The target was a DUF2249 domain-containing protein from Candidatus Thioglobus, possibly a single domain of it. Its binding site spanned a helical surface, the neighbouring strands and their adjoining loops, and the binder was an antibody Fv.

Target sequence: MQEIDVRDFPPCEPLEISLKAAQALQGVERVKIIHKQIPYPLFEMLKTQGFKYTLEEKSANLFHVIISKG

Starting design: VH: DVKLVESGGGLVKLGGSLKLSCAASGFTGLYYLMSWVRQTPEKRLELVAVIEDESDETYYPDTVKGRFTISRDNAQNTLYLQMSSLKSEDTALYYCARFVFLLDGFEAYWGQGTTLTVSS VL: DVVMTQTPLSLPVSLGDQASISCRSSQSLDDGYGDNQLHWYLQKPGQSPKLLIYKASNRASGVPDRFSGSGSGTDFTLKISRVEAEDLGVYFCSQTRQIRPTFGGGTKLEIK

The predicted pose of the binder on its target:
């Protein structure tokens, strides 16, 4: 499973990077995106495009979002 | 319309157990958190359990961790709170609450609450 | 946990007064997407809390424009330009920057 860390990017780039990574998935692939904040705007975008995802809070500034095709 | 209705409250002795239910209807949100929030006799609000939309990940404050368990049955649109090892400080009005996160908005829904009284 | 501190705890007013309530968080509520994950609720006597302001400055549906929210980061303010009898109750701030929301201690708005 590929991991992409977006914690140190400027505002808005974490959403764009996460969405592009999701759109690049093939078959049963999954990607983990490591965020500094809960990416609330991403979840609506993912659901409307048919992706599945999970959110896990690891610590105050560490969140894992795992994305797969629906 | 979204509606949340809590039930199952009552009088329980110290160290006892009780299970609360929350019937939910009218949901249309894309991403949400379901939660139990209690209001103490002093009117302070404390979230005691939350369950995440897709993953069923659960989170608790230290004050109830290990004693309270949130769960849900999506087929019945019902949220539960199993409480055990009850203490006097658990006496409160327990709300079921749903927080909906939208791209350009936010919504919050609360039920009427159900009362738990823990007696000595 | 993100600690939310409200001041004052009690705010006695006369009808028509301006009211101001402060909420301070122990951590920044900036969500990295241009918003602050800070919300205000009003709980009228005998009722459940109702959303008043979301994301620091946005009025929820049906909320009169005499209510306004401001602030960012760790410092937030709710203002009522002219208090009416229907505005009486307890005001709570809350954060959703973390998955488990936390609440301020409340501010009781009451008539002198």
């Amino acid at each position: 499973m590929q991991e992409i860390d977006v914690r140190d990017f400027p505002p808005c780039e974490p959403l764009e990077i996460s969405l592009k990574a999701a759109q690049a998935l093939q078959g049963v692939e999954r990607v983990k995106i490591i965020h500094k904040q809960i990416p609330y705007p991403l979840f609506e975008m993912l659901k409307t495009q048919g992706f599945k995802y999970t959110l896990e809070e690891k610590s105050a500034n560490l969140f894992h979002v795992i994305i797969s095709k629906g | 319309d979204v509606k949340l209705v809590e039930s199952g409250g009552g009088l329980v002795k110290l160290g006892g157990s009780l299970k609360l239910s929350c019937a939910a209807s009218g949901f249309t949100g894309l991403y949400y958190l379901m939660s139990w929030v209690r209001q103490t006799p002093e009117k302070r609000l404390e979230l005691v359990a939350v369950i995440e939309d897709e993953s069923d990940e659960t989170y608790y404050p230290d004050t109830v961790k290990g004693r309270f368990t949130i769960s849900r049955d999506n087929a019945q649109n019902t949220l539960y709170l199993q409480m055990s090892s009850l203490k006097s400080e658990d006496t409160a009005l327990y709300y079921c609450a749903r927080f909906v996160f939208l791209l350009d908005g936010f919504e919050a829904y609360w039920g009427q609450g159900t009362t738990l009284t823990v007696s000595s | 946990d993100v600690v939310m501190t409200q001041t004052p705890l009690s705010l006695p007013v006369s009808l028509g007064d301006q009211a101001s309530i402060s909420c301070r968080s122990s951590q920044s509520l900036d969500d990295g997407y241009g918003d602050n994950q800070l919300h205000w609720y009003l709980q009228k006597p005998g009722q459940s809390p109702k959303l008043l302001i979301y994301k620091a400055s946005n009025r929820a549906s049906g909320v009169p424009d005499r209510f306004s929210g401001s602030g960012s980061g760790t410092d937030f303010t709710l203002k009522i330009s002219r208090v009416e009898a229907e505005d009486l109750g307890v005001y709570f701030c809350s954060q959703t920057r973390q998955i488990r929301p936390t609440f301020g201690g409340g501010t009781k708005l009451e008539i002198k």

Residues are numbered sequentially along each chain, not by an antibody scheme. Target Tyr40, Pro41, Phe43, Glu44, Met45 and Lys47 lay on the helical side of the site, and Tyr53 through Glu57 along a strand. All structures and outcomes were computed, and none was measured in an assay.

## Mutant 1

Heavy Tyr59 to Asn (CDR-H2) was paired with light Gly32 to Asp (CDR-L1). The tyrosine had rested against target Glu57 and hydrogen-bonded to its backbone, while the glycine had grazed target Pro11 and Gln37. In this model, the pair appeared to weaken binding. The aspartate gained contacts, including a salt bridge to target Lys36, but the asparagine scarcely reached Glu57, a loss that may have outweighed them.

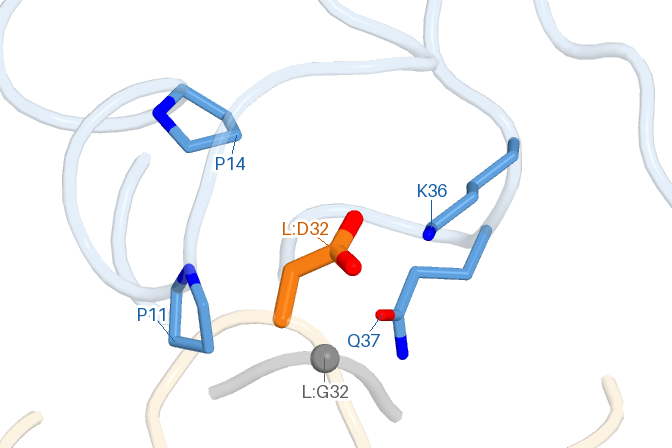
Light Gly32 to Asp near target Pro11, Pro14, Lys36 and Gln37, with the old residue gray, the new orange and the target blue. The close-ups each come from a single predicted structure, whose polar contacts are dashed; the description keeps to bonds found in a majority of the models.

## Mutant 2

Heavy Leu103 to Ile and Gly105 to Lys both lay in CDR-H3. The leucine had touched target Pro41 and bonded through its backbone to Glu44; the glycine had no stable partner. This mutant was predicted to bind far better and became the running best. Isoleucine kept the bond and settled against target Glu44 and Met45, while lysine made no lasting contact. A better fit to the helix was plausible, although neither change was tested alone.

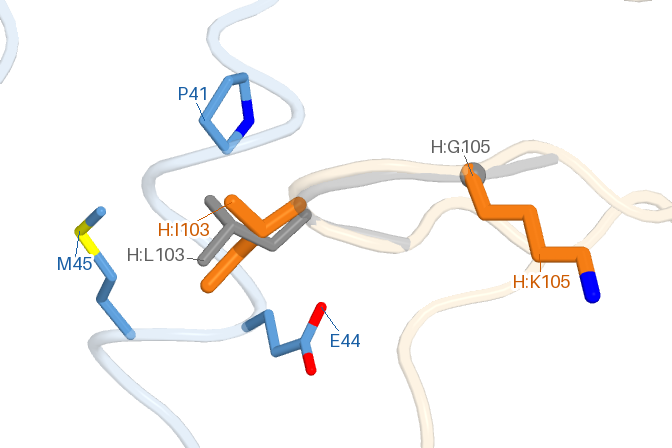
Heavy Leu103 to Ile and Gly105 to Lys, with target Pro41, Glu44 and Met45.

## Mutant 3

Heavy Glu57 to Lys reversed the charge of a CDR-H2 residue that had brushed target Leu55. Carrying it, the binder was about equal to the running best in predicted binding, and the change was not kept. Lysine formed a salt bridge with target Glu56, perhaps too exposed to water to add much.

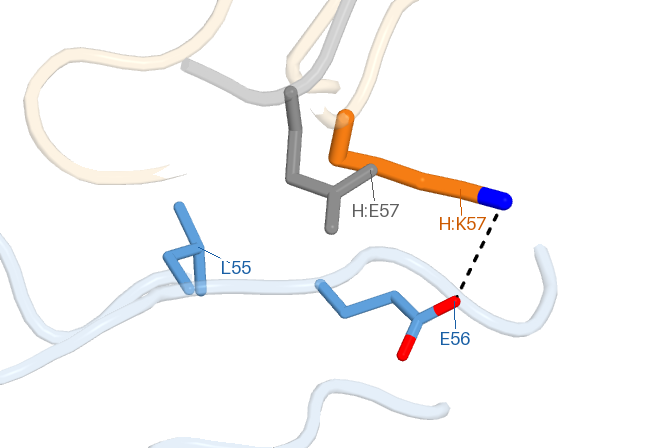
Heavy Glu57 to Lys beside target Leu55 and Glu56.

## Mutant 4

Heavy Tyr31 to His altered a CDR-H1 ring nestled among target Tyr40, Phe43 and Tyr53. The mutant was expected to associate less readily than the running best. Histidine retained these neighbours and added a hydrogen bond to Tyr53, but its smaller, more polar ring probably suited the aromatic patch less well.

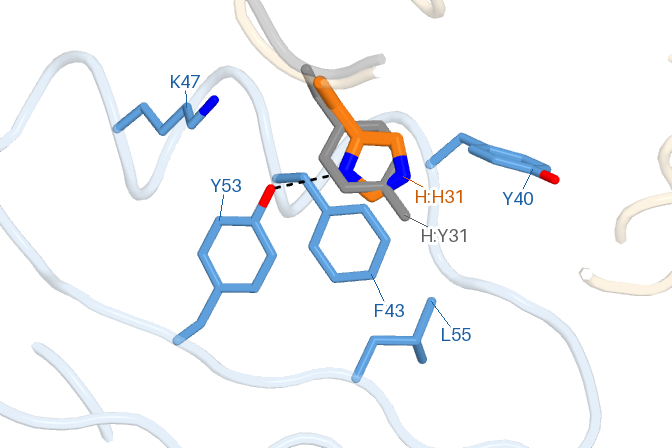
Heavy Tyr31 to His among target Tyr40, Phe43 and Tyr53.

## Mutant 5

Heavy Tyr31 to Ala removed the same ring, and light Asp30 to Leu replaced a CDR-L1 residue that had skimmed target Gln37. The prediction was a far worse binder. Alanine made only glancing contacts and leucine no steady ones, so lost aromatic packing was the likelier cause.

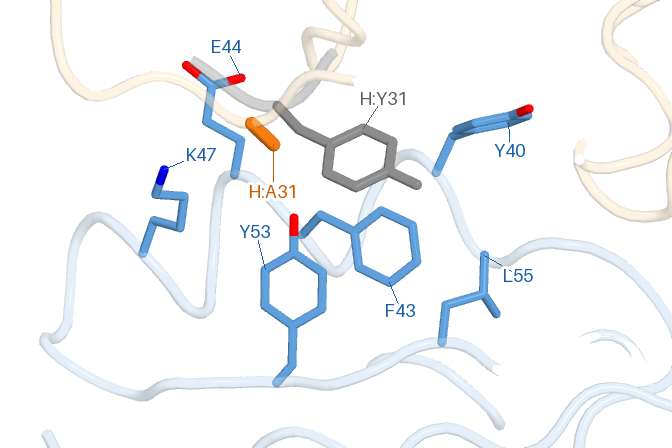
Heavy Tyr31 to Ala facing target Tyr40, Phe43 and Tyr53.

## Mutant 6

Heavy Ile103 to Phe accompanied light Thr96 to Val (CDR-L3). The isoleucine had lain against target Glu44 and Met45, and the threonine's backbone had bonded to target Tyr40. In this model, the changes left the binder far worse at binding. No reliable arrangement of the complex emerged, so contacts could not explain the result.

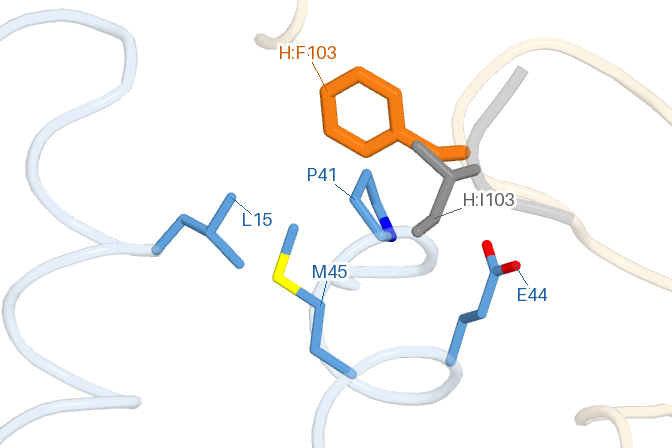
Heavy Ile103 to Phe with target Leu15, Pro41, Glu44 and Met45.

## Mutant 7

Heavy Tyr31 to Glu and Phe101 to Leu (CDR-H3) replaced rings that had both met target Tyr40. This mutant was computed to bind far worse. Its placement was uncertain, although stripping rings from an aromatic patch and introducing a charge was a plausible cause.

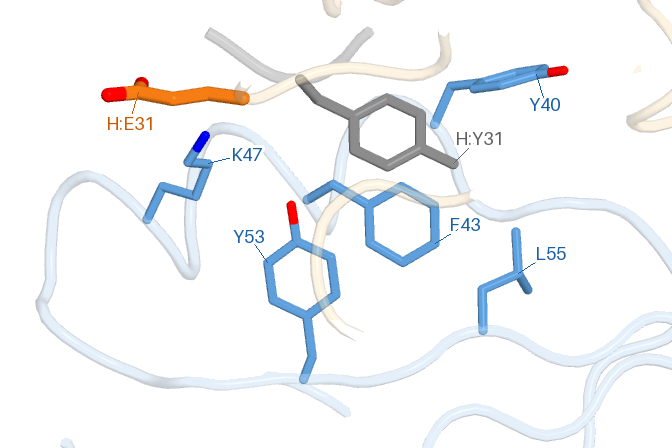
Heavy Tyr31 to Glu, overlaid on the earlier design's pose, with target Tyr40, Phe43 and Tyr53.

## Mutant 8

Heavy Leu102 to Gly removed a CDR-H3 side chain at a position that only grazed target Glu44. With this change, predicted binding improved, and the mutant became the running best. Glycine itself remained marginal, but heavy Leu30 now pressed against target Glu44, and heavy Ile103 against target Pro41. Less bulk or greater backbone freedom may have let the loops settle closer.

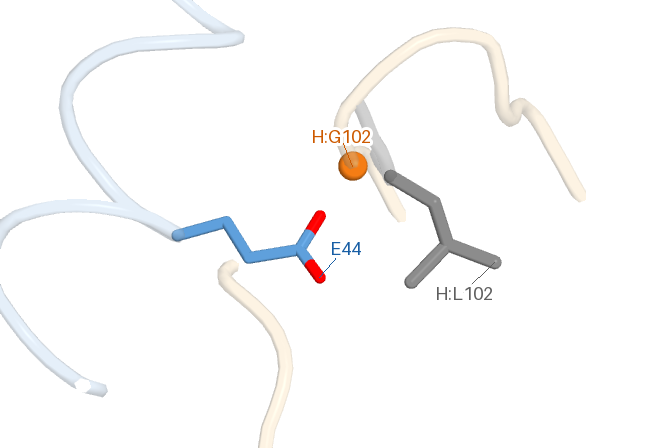
Heavy Leu102 to Gly near target Glu44.

## Mutant 9

Light Gln98 to Leu changed a CDR-L3 residue that had contacted target Glu57 and Ala60 and bonded to the latter's backbone. The mutant was expected to associate about as readily as the running best and was not retained. Leucine preserved the packing without the bond, suggesting that the bond was dispensable.

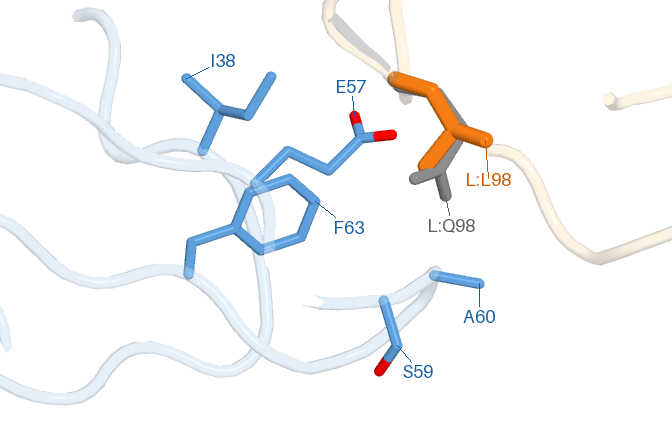
Light Gln98 to Leu beside target Glu57, Ser59 and Ala60.

## Mutant 10

Heavy Gly29 to Lys (CDR-H1) came with heavy Glu52 to Pro (CDR-H2). The glycine had brushed target Lys47, and the glutamate had leaned on target Leu55. The computed result was a worse binder. Lysine stayed peripheral, proline lost the Leu55 contact, and heavy Ser55 no longer lay against target Thr54, possibly because proline distorted the loop.

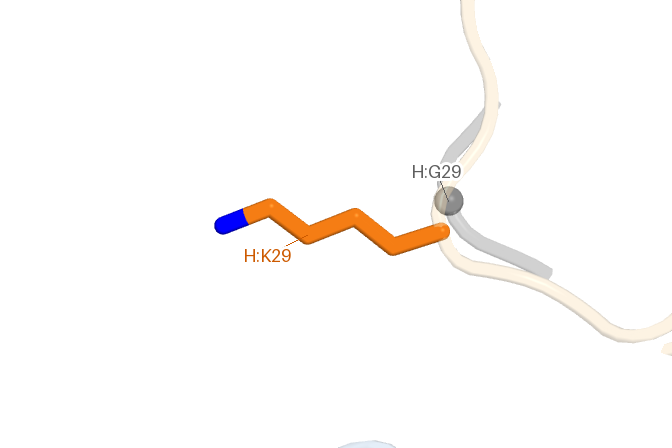
Heavy Gly29 to Lys, with no target residue near enough to draw.

## Mutant 11

Light Ile99 to Val shortened a CDR-L3 side chain touching target Leu55 and Glu57. In this model, binding appeared no better or worse, and isoleucine stayed. Valine gave up Leu55 but kept the packing and backbone hydrogen bond with Glu57, which apparently sufficed.

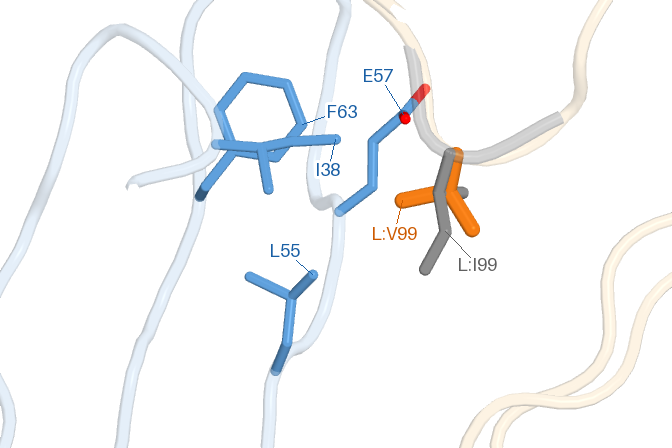
Light Ile99 to Val among target Ile38, Leu55, Glu57 and Phe63.

## Mutant 12

Heavy Glu52 to Trp and light Gln98 to His replaced, respectively, a neighbour of target Leu55 and one of target Glu57 and Ala60. This mutant was predicted to bind far worse. Tryptophan reached target Ile38, Tyr40 and Leu55, and histidine bonded to Glu57, but heavy Tyr59 lost its hold on that glutamate. The bulky indole may have displaced it, though the two effects were not separated.

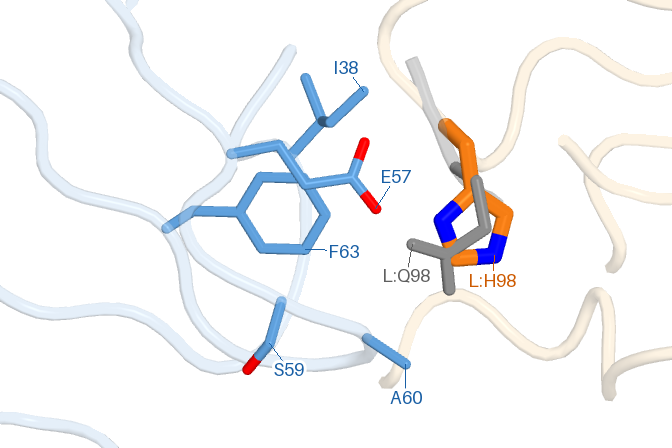
Light Gln98 to His near target Glu57, Ser59 and Ala60.

## Mutant 13

Heavy Ser55 to Gly (CDR-H2) was combined with light Thr96 to Ser. The old serine had touched target Thr54, and the threonine's backbone had bonded to target Tyr40. Carrying both, the binder was impaired in modelled binding. The Tyr40 bond survived, but the Thr54 contact faded and light Arg97 lost its bond to the backbone of target Ala60. Either truncation could have been responsible.

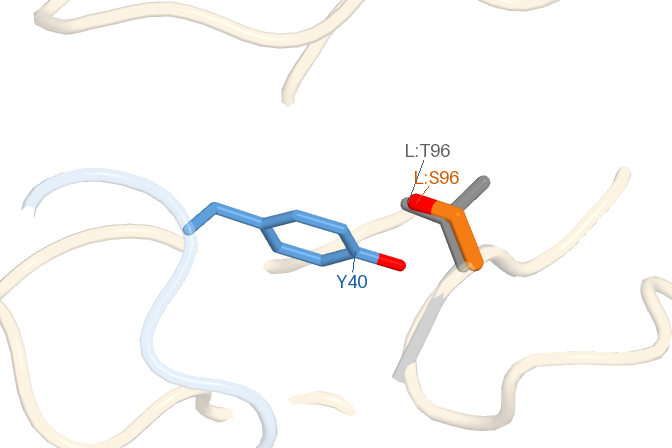
Light Thr96 to Ser beside target Tyr40.

## Mutant 14

Light Thr96 to Val was next made alone, at the residue whose backbone bonded to target Tyr40. The mutant was expected to associate far less readily than the running best. That bond persisted, yet heavy Leu30, heavy Ile103 and light Arg97 each lost a contact. Since valine resembles threonine but lacks its hydroxyl, that group may have helped organise the loops. This change might also have accounted for mutant 6.

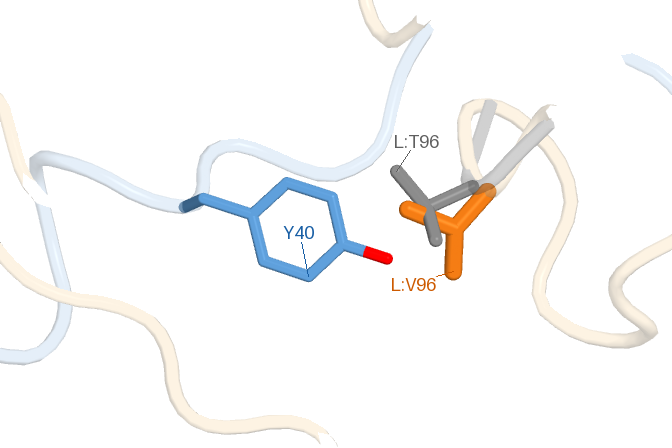
Light Thr96 to Val beside target Tyr40.

## Mutant 15

Heavy Phe101 to Ile exchanged a ring lying against target Tyr40 for a branched chain. The prediction was a much poorer binder. Isoleucine still met Tyr40, but heavy Ile103 lost target Met45, suggesting that the flat ring both matched the tyrosine and positioned CDR-H3.

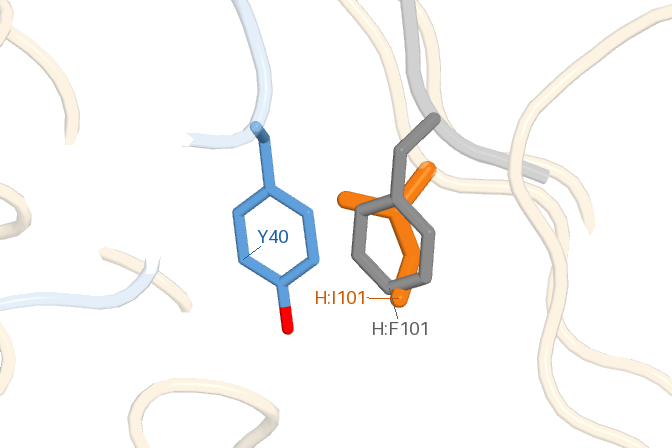
Heavy Phe101 to Ile near target Tyr40.

## Mutant 16

Heavy Glu54 to Arg and Tyr59 to Gln both lay in CDR-H2. The glutamate had formed a salt bridge with target Lys47 and touched Tyr53, while the tyrosine had held target Glu57. In this model, the pair appeared to reduce binding. Arginine placed a like charge beside Lys47 and glutamine hardly reached Glu57, so both probably contributed.

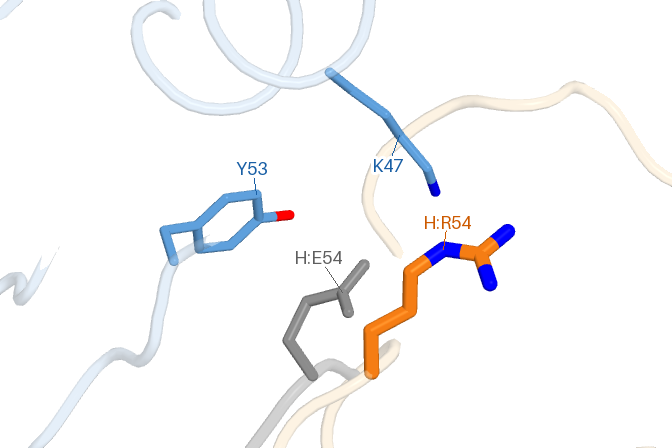
Heavy Glu54 to Arg with target Lys47 and Tyr53.

## Mutant 17

Heavy Tyr59 to Phe removed the hydroxyl that had bonded to the backbone of target Glu57, and heavy Gly102 to Trp added bulk where glycine had grazed target Glu44. This mutant was computed to bind far worse. Neither new ring made more than a glancing contact, and heavy Ile103 lost target Pro41. The missing bond and a crowded CDR-H3 were both plausible causes.

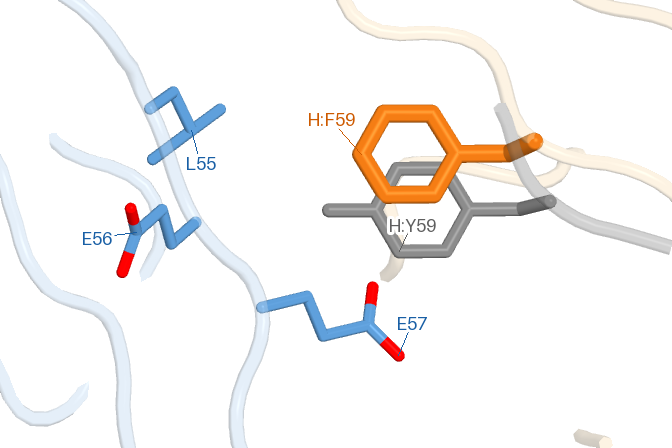
Heavy Tyr59 to Phe alongside target Leu55, Glu56 and Glu57.

## Mutant 18

Heavy Tyr31 to Val was paired with heavy Glu57 to Asn. The tyrosine had occupied the aromatic patch, and the glutamate had sat near the like-charged target Glu56. With both changes, predicted binding fell far below the running best. Asparagine bonded to the backbone of target Leu55, while valine touched target Phe43 and Lys47 but lost Tyr40 and Tyr53, again implicating the missing ring.

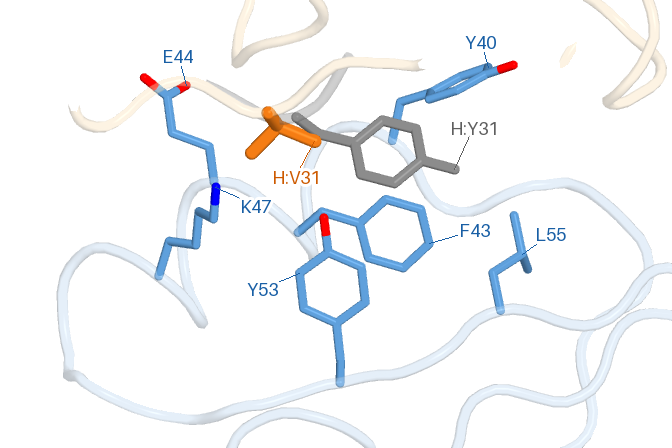
Heavy Tyr31 to Val with target Tyr40, Phe43, Lys47 and Tyr53.

## The final design

The best design overall was mutant 8, which carried heavy Leu102 to Gly, Leu103 to Ile and Gly105 to Lys and was predicted to bind far better than the start.

Final sequence: VH: DVKLVESGGGLVKLGGSLKLSCAASGFTGLYYLMSWVRQTPEKRLELVAVIEDESDETYYPDTVKGRFTISRDNAQNTLYLQMSSLKSEDTALYYCARFVFGIDKFEAYWGQGTTLTVSS VL: DVVMTQTPLSLPVSLGDQASISCRSSQSLDDGYGDNQLHWYLQKPGQSPKLLIYKASNRASGVPDRFSGSGSGTDFTLKISRVEAEDLGVYFCSQTRQIRPTFGGGTKLEIK

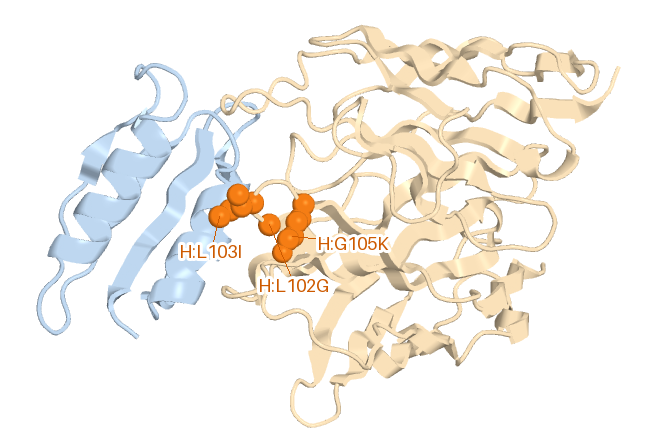
The whole final complex, with the target pale blue, the binder pale orange and the side chains that differ from the start as orange spheres.

The predictions favoured aromatic rings around target Tyr40: tyrosine at heavy 31, which also met Phe43 and Tyr53, and phenylalanine at heavy 101. Beside the helix they favoured glycine at heavy 102 and isoleucine at heavy 103, the latter introduced together with lysine at heavy 105. Threonine was preferred at light 96, although its contact was through the backbone. Paired changes suggested, less firmly, keeping heavy Tyr59 against target Glu57, an acid at heavy 54 facing target Lys47, and heavy Glu52 and Ser55 along the strand.

Heavy 57, light 98 and light 99 each tolerated a substitution without predicted gain. The predictions argued against shrinking the aromatic side chains, placing valine at light 96 and, more tentatively, introducing proline at heavy 52 or tryptophan at heavy 52 or 102. New polar contacts did not make up for losing the rings that carried the modelled interface.